# Reading a nanobody interface on a synthase, one change at a time

The site on this target poses a mixed chemical problem. Small and nonpolar side chains lie close to acidic and basic ones, and a stretch of target backbone is open to hydrogen bonding. A binder has to fill the small places without crowding them, answer charge with opposite charge, and line up its own backbone.

The target is 3,4-dihydroxy-2-butanone 4-phosphate synthase from Micrococcaceae, an enzyme of riboflavin synthesis. The binder is a nanobody, numbered sequentially along the chain shown. Every structure and every binding outcome below was computed, and none was measured.

Target sequence: MNAAVHLESAAAAAAVNTDGASGGQAAAPAKGLDSIEDAVRAMAAGRPVLVVDNEDRENEGDIIFAAQHATPALMGWTIRYSSGVICVPLTGERADALALPPMTAVNEDAKGTAYTVSCDAAIGVSTGISATDRALTARILADPQASPASVTRPGHIFPLRAVDGGVRERQGHTEAAVDLCRLAGLEPVGVIAEVVYDDGEMMRLDGLRSFAAEHGCPLISIEDLVAYLEAGAGGTQREDVRVTPGVQKEKR

Starting binder sequence: QVQLVESGGGSVQPGESLRLSCQASGRISDFDAMAWYRQAPGKQRELVARIVRIGIKVYGDSAWGRFTISRDNTRNTVYLQMTSLNVEDTAVYYCNGKSWDYDGSPGGENYWGRGTQVTVSS

In the starting model, CDR2 of the binder did much of the work. Its V52 packed on the target's A184, I56 on V40 and R41, and V58 on V241, while K57 and Y59 formed backbone hydrogen bonds with V241, and Y59 also with V243. Nearby, the binder's D61 formed a salt bridge with R242, and W64 packed beside it. From CDR3, K98 formed a salt bridge with E187, W100 covered G185 to P188, and Y102 lay on R182. This was the first working design.

## CDR2 beside V241

The first design carried one change, V58F, in the middle of CDR2. Owing to V58F, the predicted complex weakened greatly, and the working design stayed as it was. V58 had packed on the target's V241; with F58 the model found no pose to trust. The likely reason is size, since phenylalanine is much bulkier than valine.

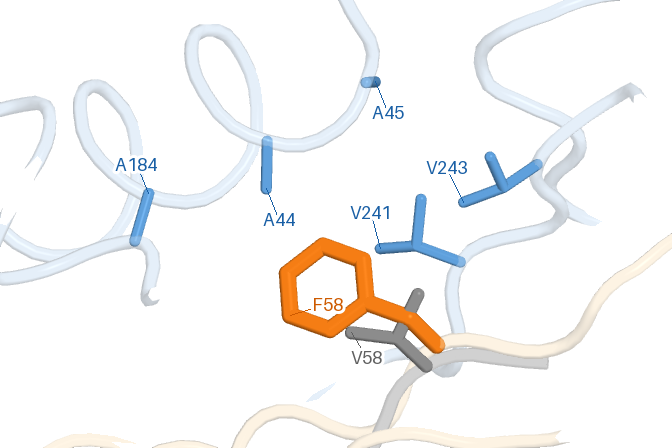
Close-up of V58F, with the old side chain in gray, the new one in orange, and the target's A44, A45, A184, V241 and V243 in blue. Each close-up shows one of several predicted models, with close polar atoms joined by dashes; the text goes by what most predictions agree on, which may be fewer bonds.

## CDR3 and CDR1 near E93 and R182

The next design paired P106M with G107S, neighbours in CDR3. Predicted binding affinity following the two changes turned out far lower, so neither was kept. P106 had only grazed the target's E93, and G107 had no lasting contact. The variant gave no dependable pose, so the contacts don't explain the drop, and the pair can't be split into separate effects.

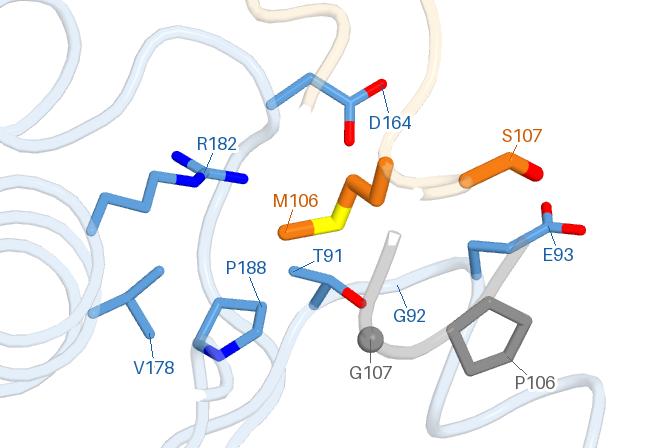
Close-up of P106M and G107S, the variant laid onto the earlier design's pose, with the target's T91, G92, E93, D164, V178, R182 and P188.

A design with A33E in CDR1 and Y102A in CDR3 followed. Introducing this pair into the binder lowered its predicted affinity for the target by a wide margin, and the working design was unchanged. A33 had lightly touched the target's G185, and Y102 had packed on R182; neither new residue could be placed with confidence. A large, charged glutamate may fit poorly where a small alanine had been, but the pair leaves each share open.

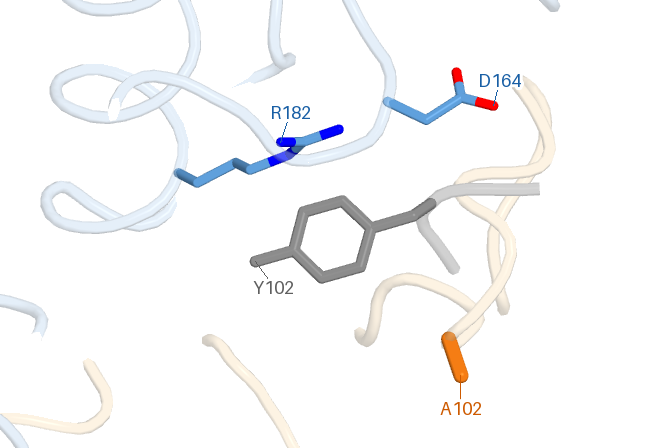
Close-up of Y102A, the variant laid onto the earlier design's pose, with the target's D164 and R182.

Another pair joined D32N in CDR1 to P106M in CDR3. Following these changes, the complex with the target was predicted to be more stable, and both were carried forward. N32 now brushed R182, L183 and G185, where D32 had held no steady contact, while M106 lost the faint touch on E93. The binder also shifted: Y102 moved from R182 to L229, and W64 let go of D240. The contacts give no clear reason for the gain, and it can't be assigned to either change alone.

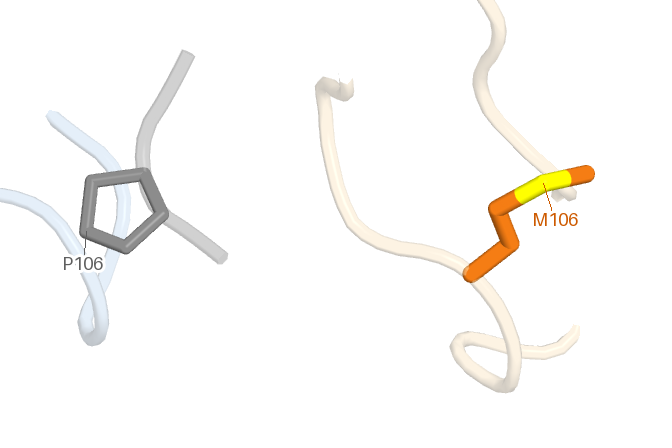
Close-up of P106M, the old binder laid onto the new pose, where no target residue is close enough to be drawn.

Y102K came next, a single change in CDR3. Owing to Y102K, the modelled complex strengthened, and the lysine joined the working design. Y102 had been packing on the target's L229 and A233; K102 touched nothing steadily. Elsewhere, the shifted pose let I56 pack on V241 and W64 return to D240. A charged lysine is probably at ease in water, so it need not earn a contact of its own.

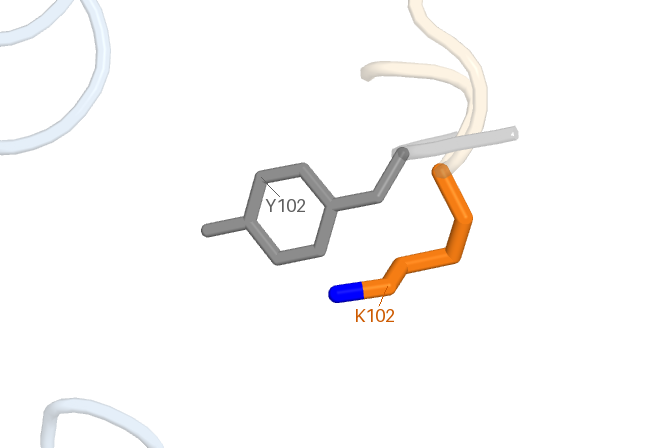
Close-up of Y102K, the old binder laid onto the new pose, where no target residue is close enough to be drawn.

## CDR2 along D240 and V241

The following design combined Y59E in CDR2 with G104S in CDR3. Predicted binding affinity following the pair turned out far lower, and the working design stood. Y59 had packed on D240 while its backbone bonded to V241 and V243, and G104 had just reached D164. The new complex had no reliable pose. Placing acidic E59 near acidic D240 would be expected to cause repulsion, though the share of G104S is unknown.

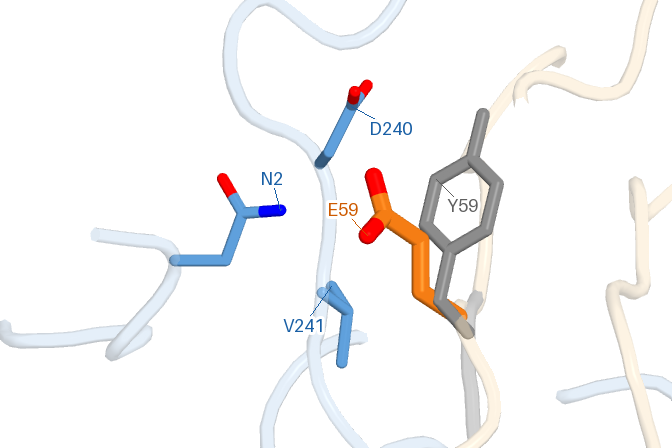
Close-up of Y59E, the variant laid onto the earlier design's pose, with the target's N2, D240 and V241.

V58A then returned to the middle of CDR2. Introducing V58A into the binder raised its predicted affinity for the target, and the change was kept. V58 had packed on A44 and V241; A58 kept only V241, and I56 lost its own packing there. The design therefore improved despite fewer listed contacts. Together with V58F, this suggests that a small side chain suits the spot.

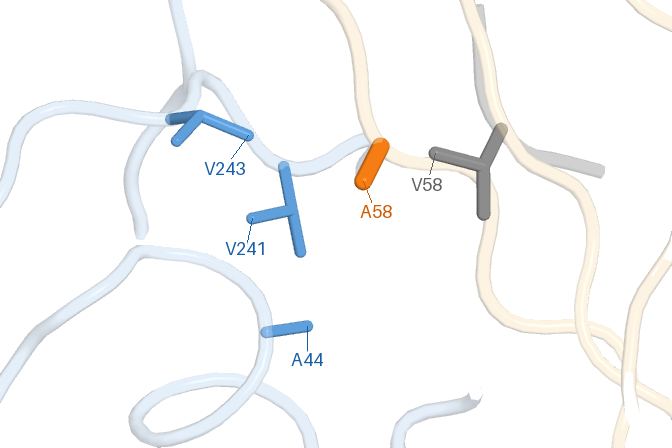
Close-up of V58A, with the target's A44, V241 and V243.

## CDR3 beside E187

G108L was a single change in CDR3. Following G108L, the complex with the target was predicted to be far less stable, so the glycine stayed. G108 had rested lightly near the target's E187, and L108 left the model without a convincing pose. A bulky nonpolar side chain is probably a poor match beside an acidic one.

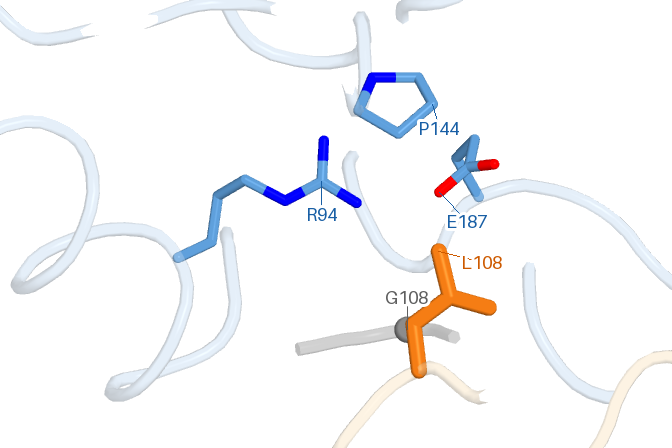
Close-up of G108L, with the target's R94, P144 and E187.

The next design changed N110, also in CDR3, to glycine. Owing to N110G, the computed complex weakened greatly, and the change was dropped. N110 had made a hydrogen bond to E187, and G110 held no steady contact. The pose shifted as well, costing I54 its packing on V40 and K98 its packing on G185. The simplest inference is that glycine, having no side chain, could not replace asparagine's polar group.

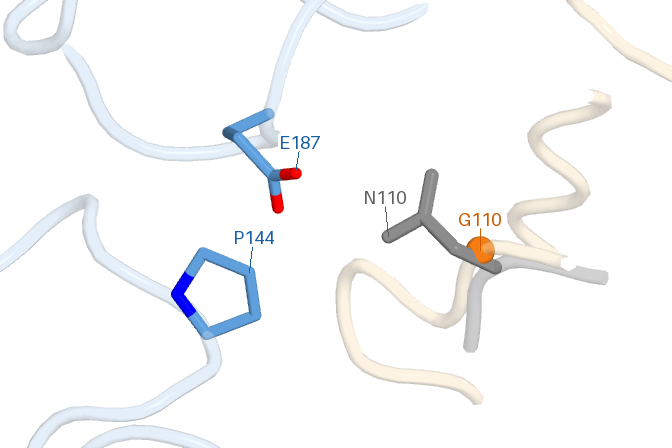
Close-up of N110G, with the target's P144 and E187.

A33S in CDR1 was then paired with G108L in CDR3. Predicted binding affinity following the pair turned out far lower, and the working design did not move. S33 touched G185 more weakly than A33 had. L108 made a hydrogen bond to E93 through its backbone, and M106 gained packing on T91, but K98 lost G185 and N110 lost its bond to E187. Since G108L had also failed alone, the leucine is a likely source of the trouble.

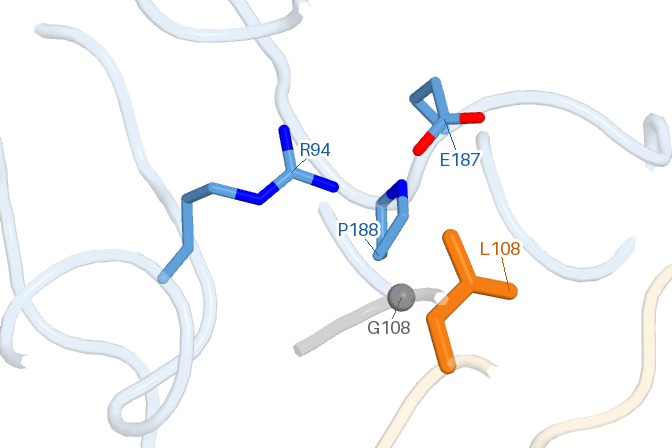
Close-up of G108L, with the target's R94, E187 and P188.

## From D240 to G185

Y59W exchanged one aromatic residue of CDR2 for another. Introducing Y59W into the binder lowered its predicted affinity for the target severely, and Y59 was retained. The tyrosine had packed on D240, with its backbone bonded to V241 and V243; for W59 no pose could be trusted. Tryptophan's larger side chain may simply be too big here.

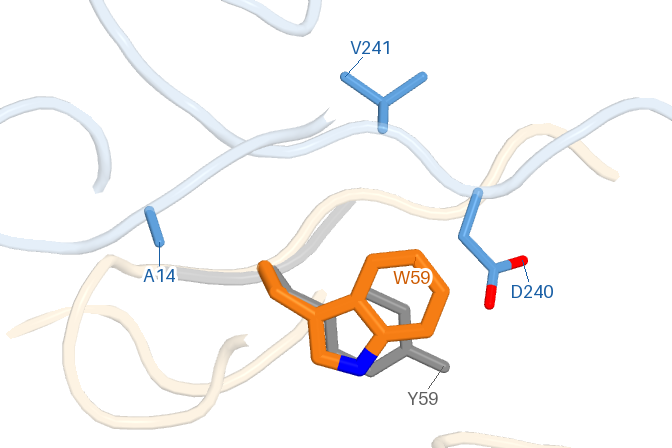
Close-up of Y59W, the variant laid onto the earlier design's pose, with the target's A14, D240 and V241.

A33S reappeared, this time with D103S in CDR3. Following this pair, the complex with the target was predicted to be about equally stable, and the working design was left alone. S33 still packed on G185 and added a hydrogen bond to its backbone, while R50 lost its own bond to that backbone. V52 moved onto G185, and residue 103 had no steady contact before or after. One polar contact seems to have stood in for another.

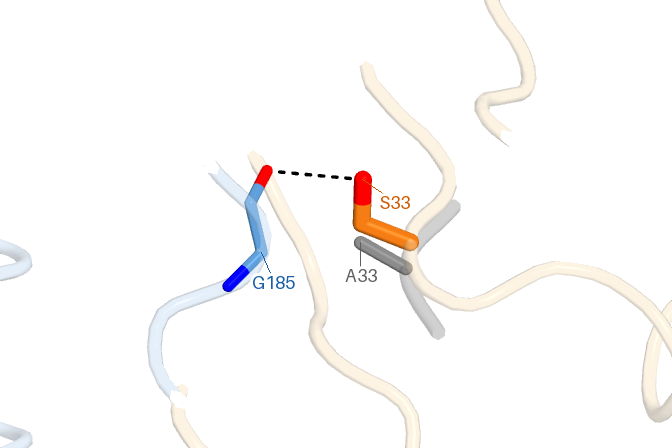
Close-up of A33S, with the target's G185.

K102E reversed the charge at a CDR3 position. Owing to K102E, the predicted complex stayed about as strong as before, and the lysine remained. Neither side chain held the target steadily. V52 gained packing on G185, and I54 lost V40. With no steady partner, the sign of the charge probably matters little here.

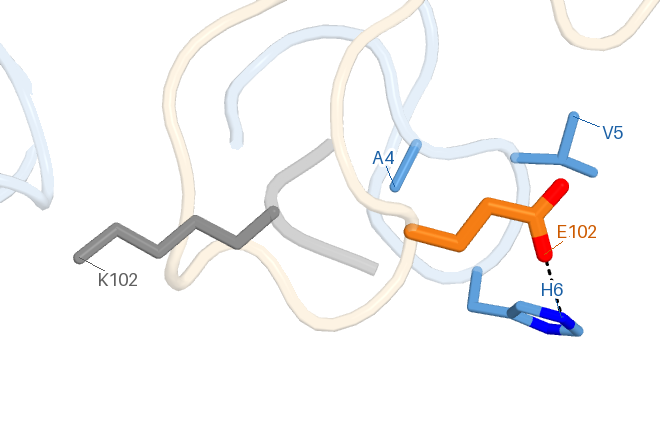
Close-up of K102E, the old binder laid onto the new pose, with the target's A4, V5 and H6.

## Around A184, R182 and V40

V52P in CDR2 was joined to G107T in CDR3. Predicted binding affinity following the two changes turned out far lower, and both were set aside. V52 had packed on A184 and G107 had skimmed E93, but the variant offered no firm pose to compare. Proline's rigid ring may disturb the CDR2 backbone, although G107T could be equally responsible.

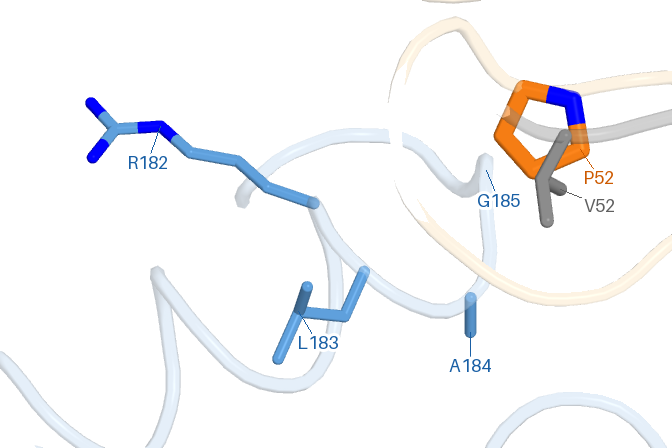
Close-up of V52P, with the target's R182, L183, A184 and G185.

N32L altered a single CDR1 position. Introducing N32L into the binder lowered its predicted affinity for the target, plainly but not drastically, and N32 was kept. L32 packed on R182, which N32 had only brushed, and K57 gained D240, but A58 lost V241. The extra packing did not pay, perhaps because nonpolar leucine is a weak partner for a charged arginine.

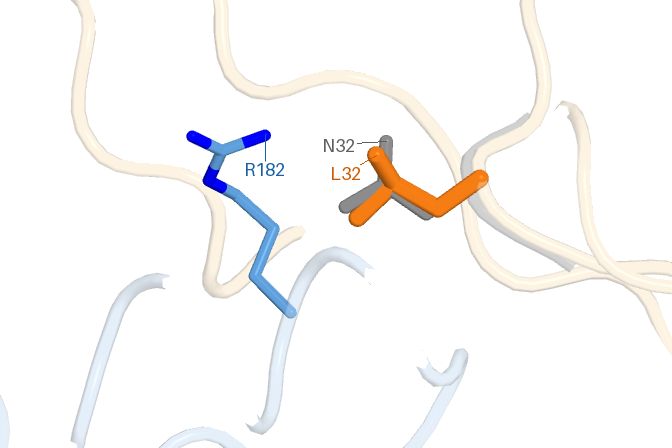
Close-up of N32L, with the target's R182.

I54Y and Y59L changed CDR2 together. Following the pair, the complex with the target was predicted to be far less stable, and the working design held. I54 had packed on V40 and A233, and Y59 on D240 beside its backbone bonds to V241 and V243. No credible pose emerged. Leucine lacks tyrosine's polar, aromatic character, but I54Y may have done as much harm.

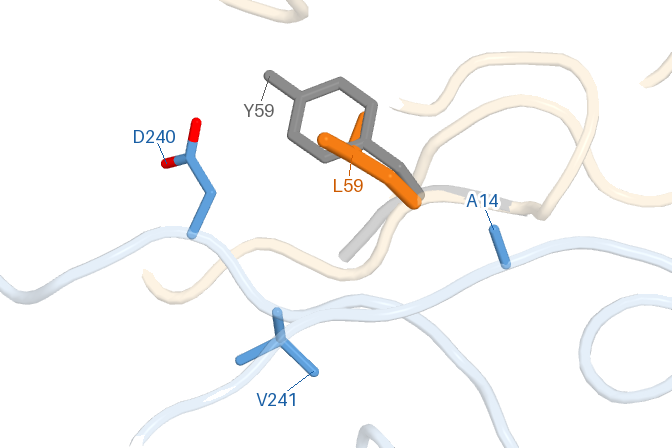
Close-up of Y59L, the variant laid onto the earlier design's pose, with the target's A14, D240 and V241.

The best design overall was therefore the one reached with V58A, which also carries D32N, P106M and Y102K. It was predicted to bind far better than the starting binder.

Final binder sequence: QVQLVESGGGSVQPGESLRLSCQASGRISDFNAMAWYRQAPGKQRELVARIVRIGIKAYGDSAWGRFTISRDNTRNTVYLQMTSLNVEDTAVYYCNGKSWDKDGSMGGENYWGRGTQVTVSS

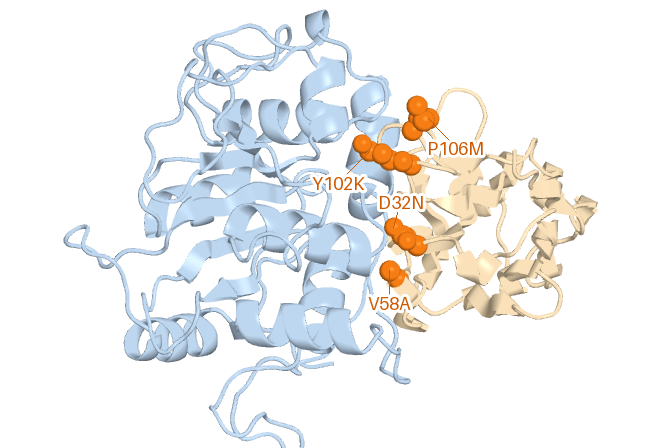
The whole final complex, with the target in pale blue, the binder in pale orange, and the side chains that differ from the start as orange spheres.

## What this site wants from a binder

The predictions favor a CDR2 that stays close and compact. At 58, alanine did better than valine, and phenylalanine did much worse. At 59 they favor tyrosine, next to D240 and bonded through its backbone to V241 and V243. Tryptophan failed there alone, and glutamate and leucine failed in company. Nonpolar V52, I54 and I56 cover A184, V40, A233 and the side of R41; proline at 52 and tyrosine at 54 are doubtful, though neither was tried alone.

Charge and polarity matter at the edges. The final model keeps D61 paired with R242 and K98 with E187, and both pairs are worth preserving, although neither was tested by a change. N110 should keep its hydrogen bond to E187, and G108 should not become leucine.

Near G185, a small residue at 33 is favored: alanine served well, and serine was tolerated alongside D103S. At 32, asparagine is preferred to leucine. At 102, a charged residue of either sign was accepted without touching the target. M106 belongs to the best design, but its own contribution was never isolated. Replacing G107 carries a risk of uncertain size, because both attempts came with another change. The broader lesson is that added contact is no guarantee of a better prediction: V58A gained while losing packing, and N32L lost while gaining it.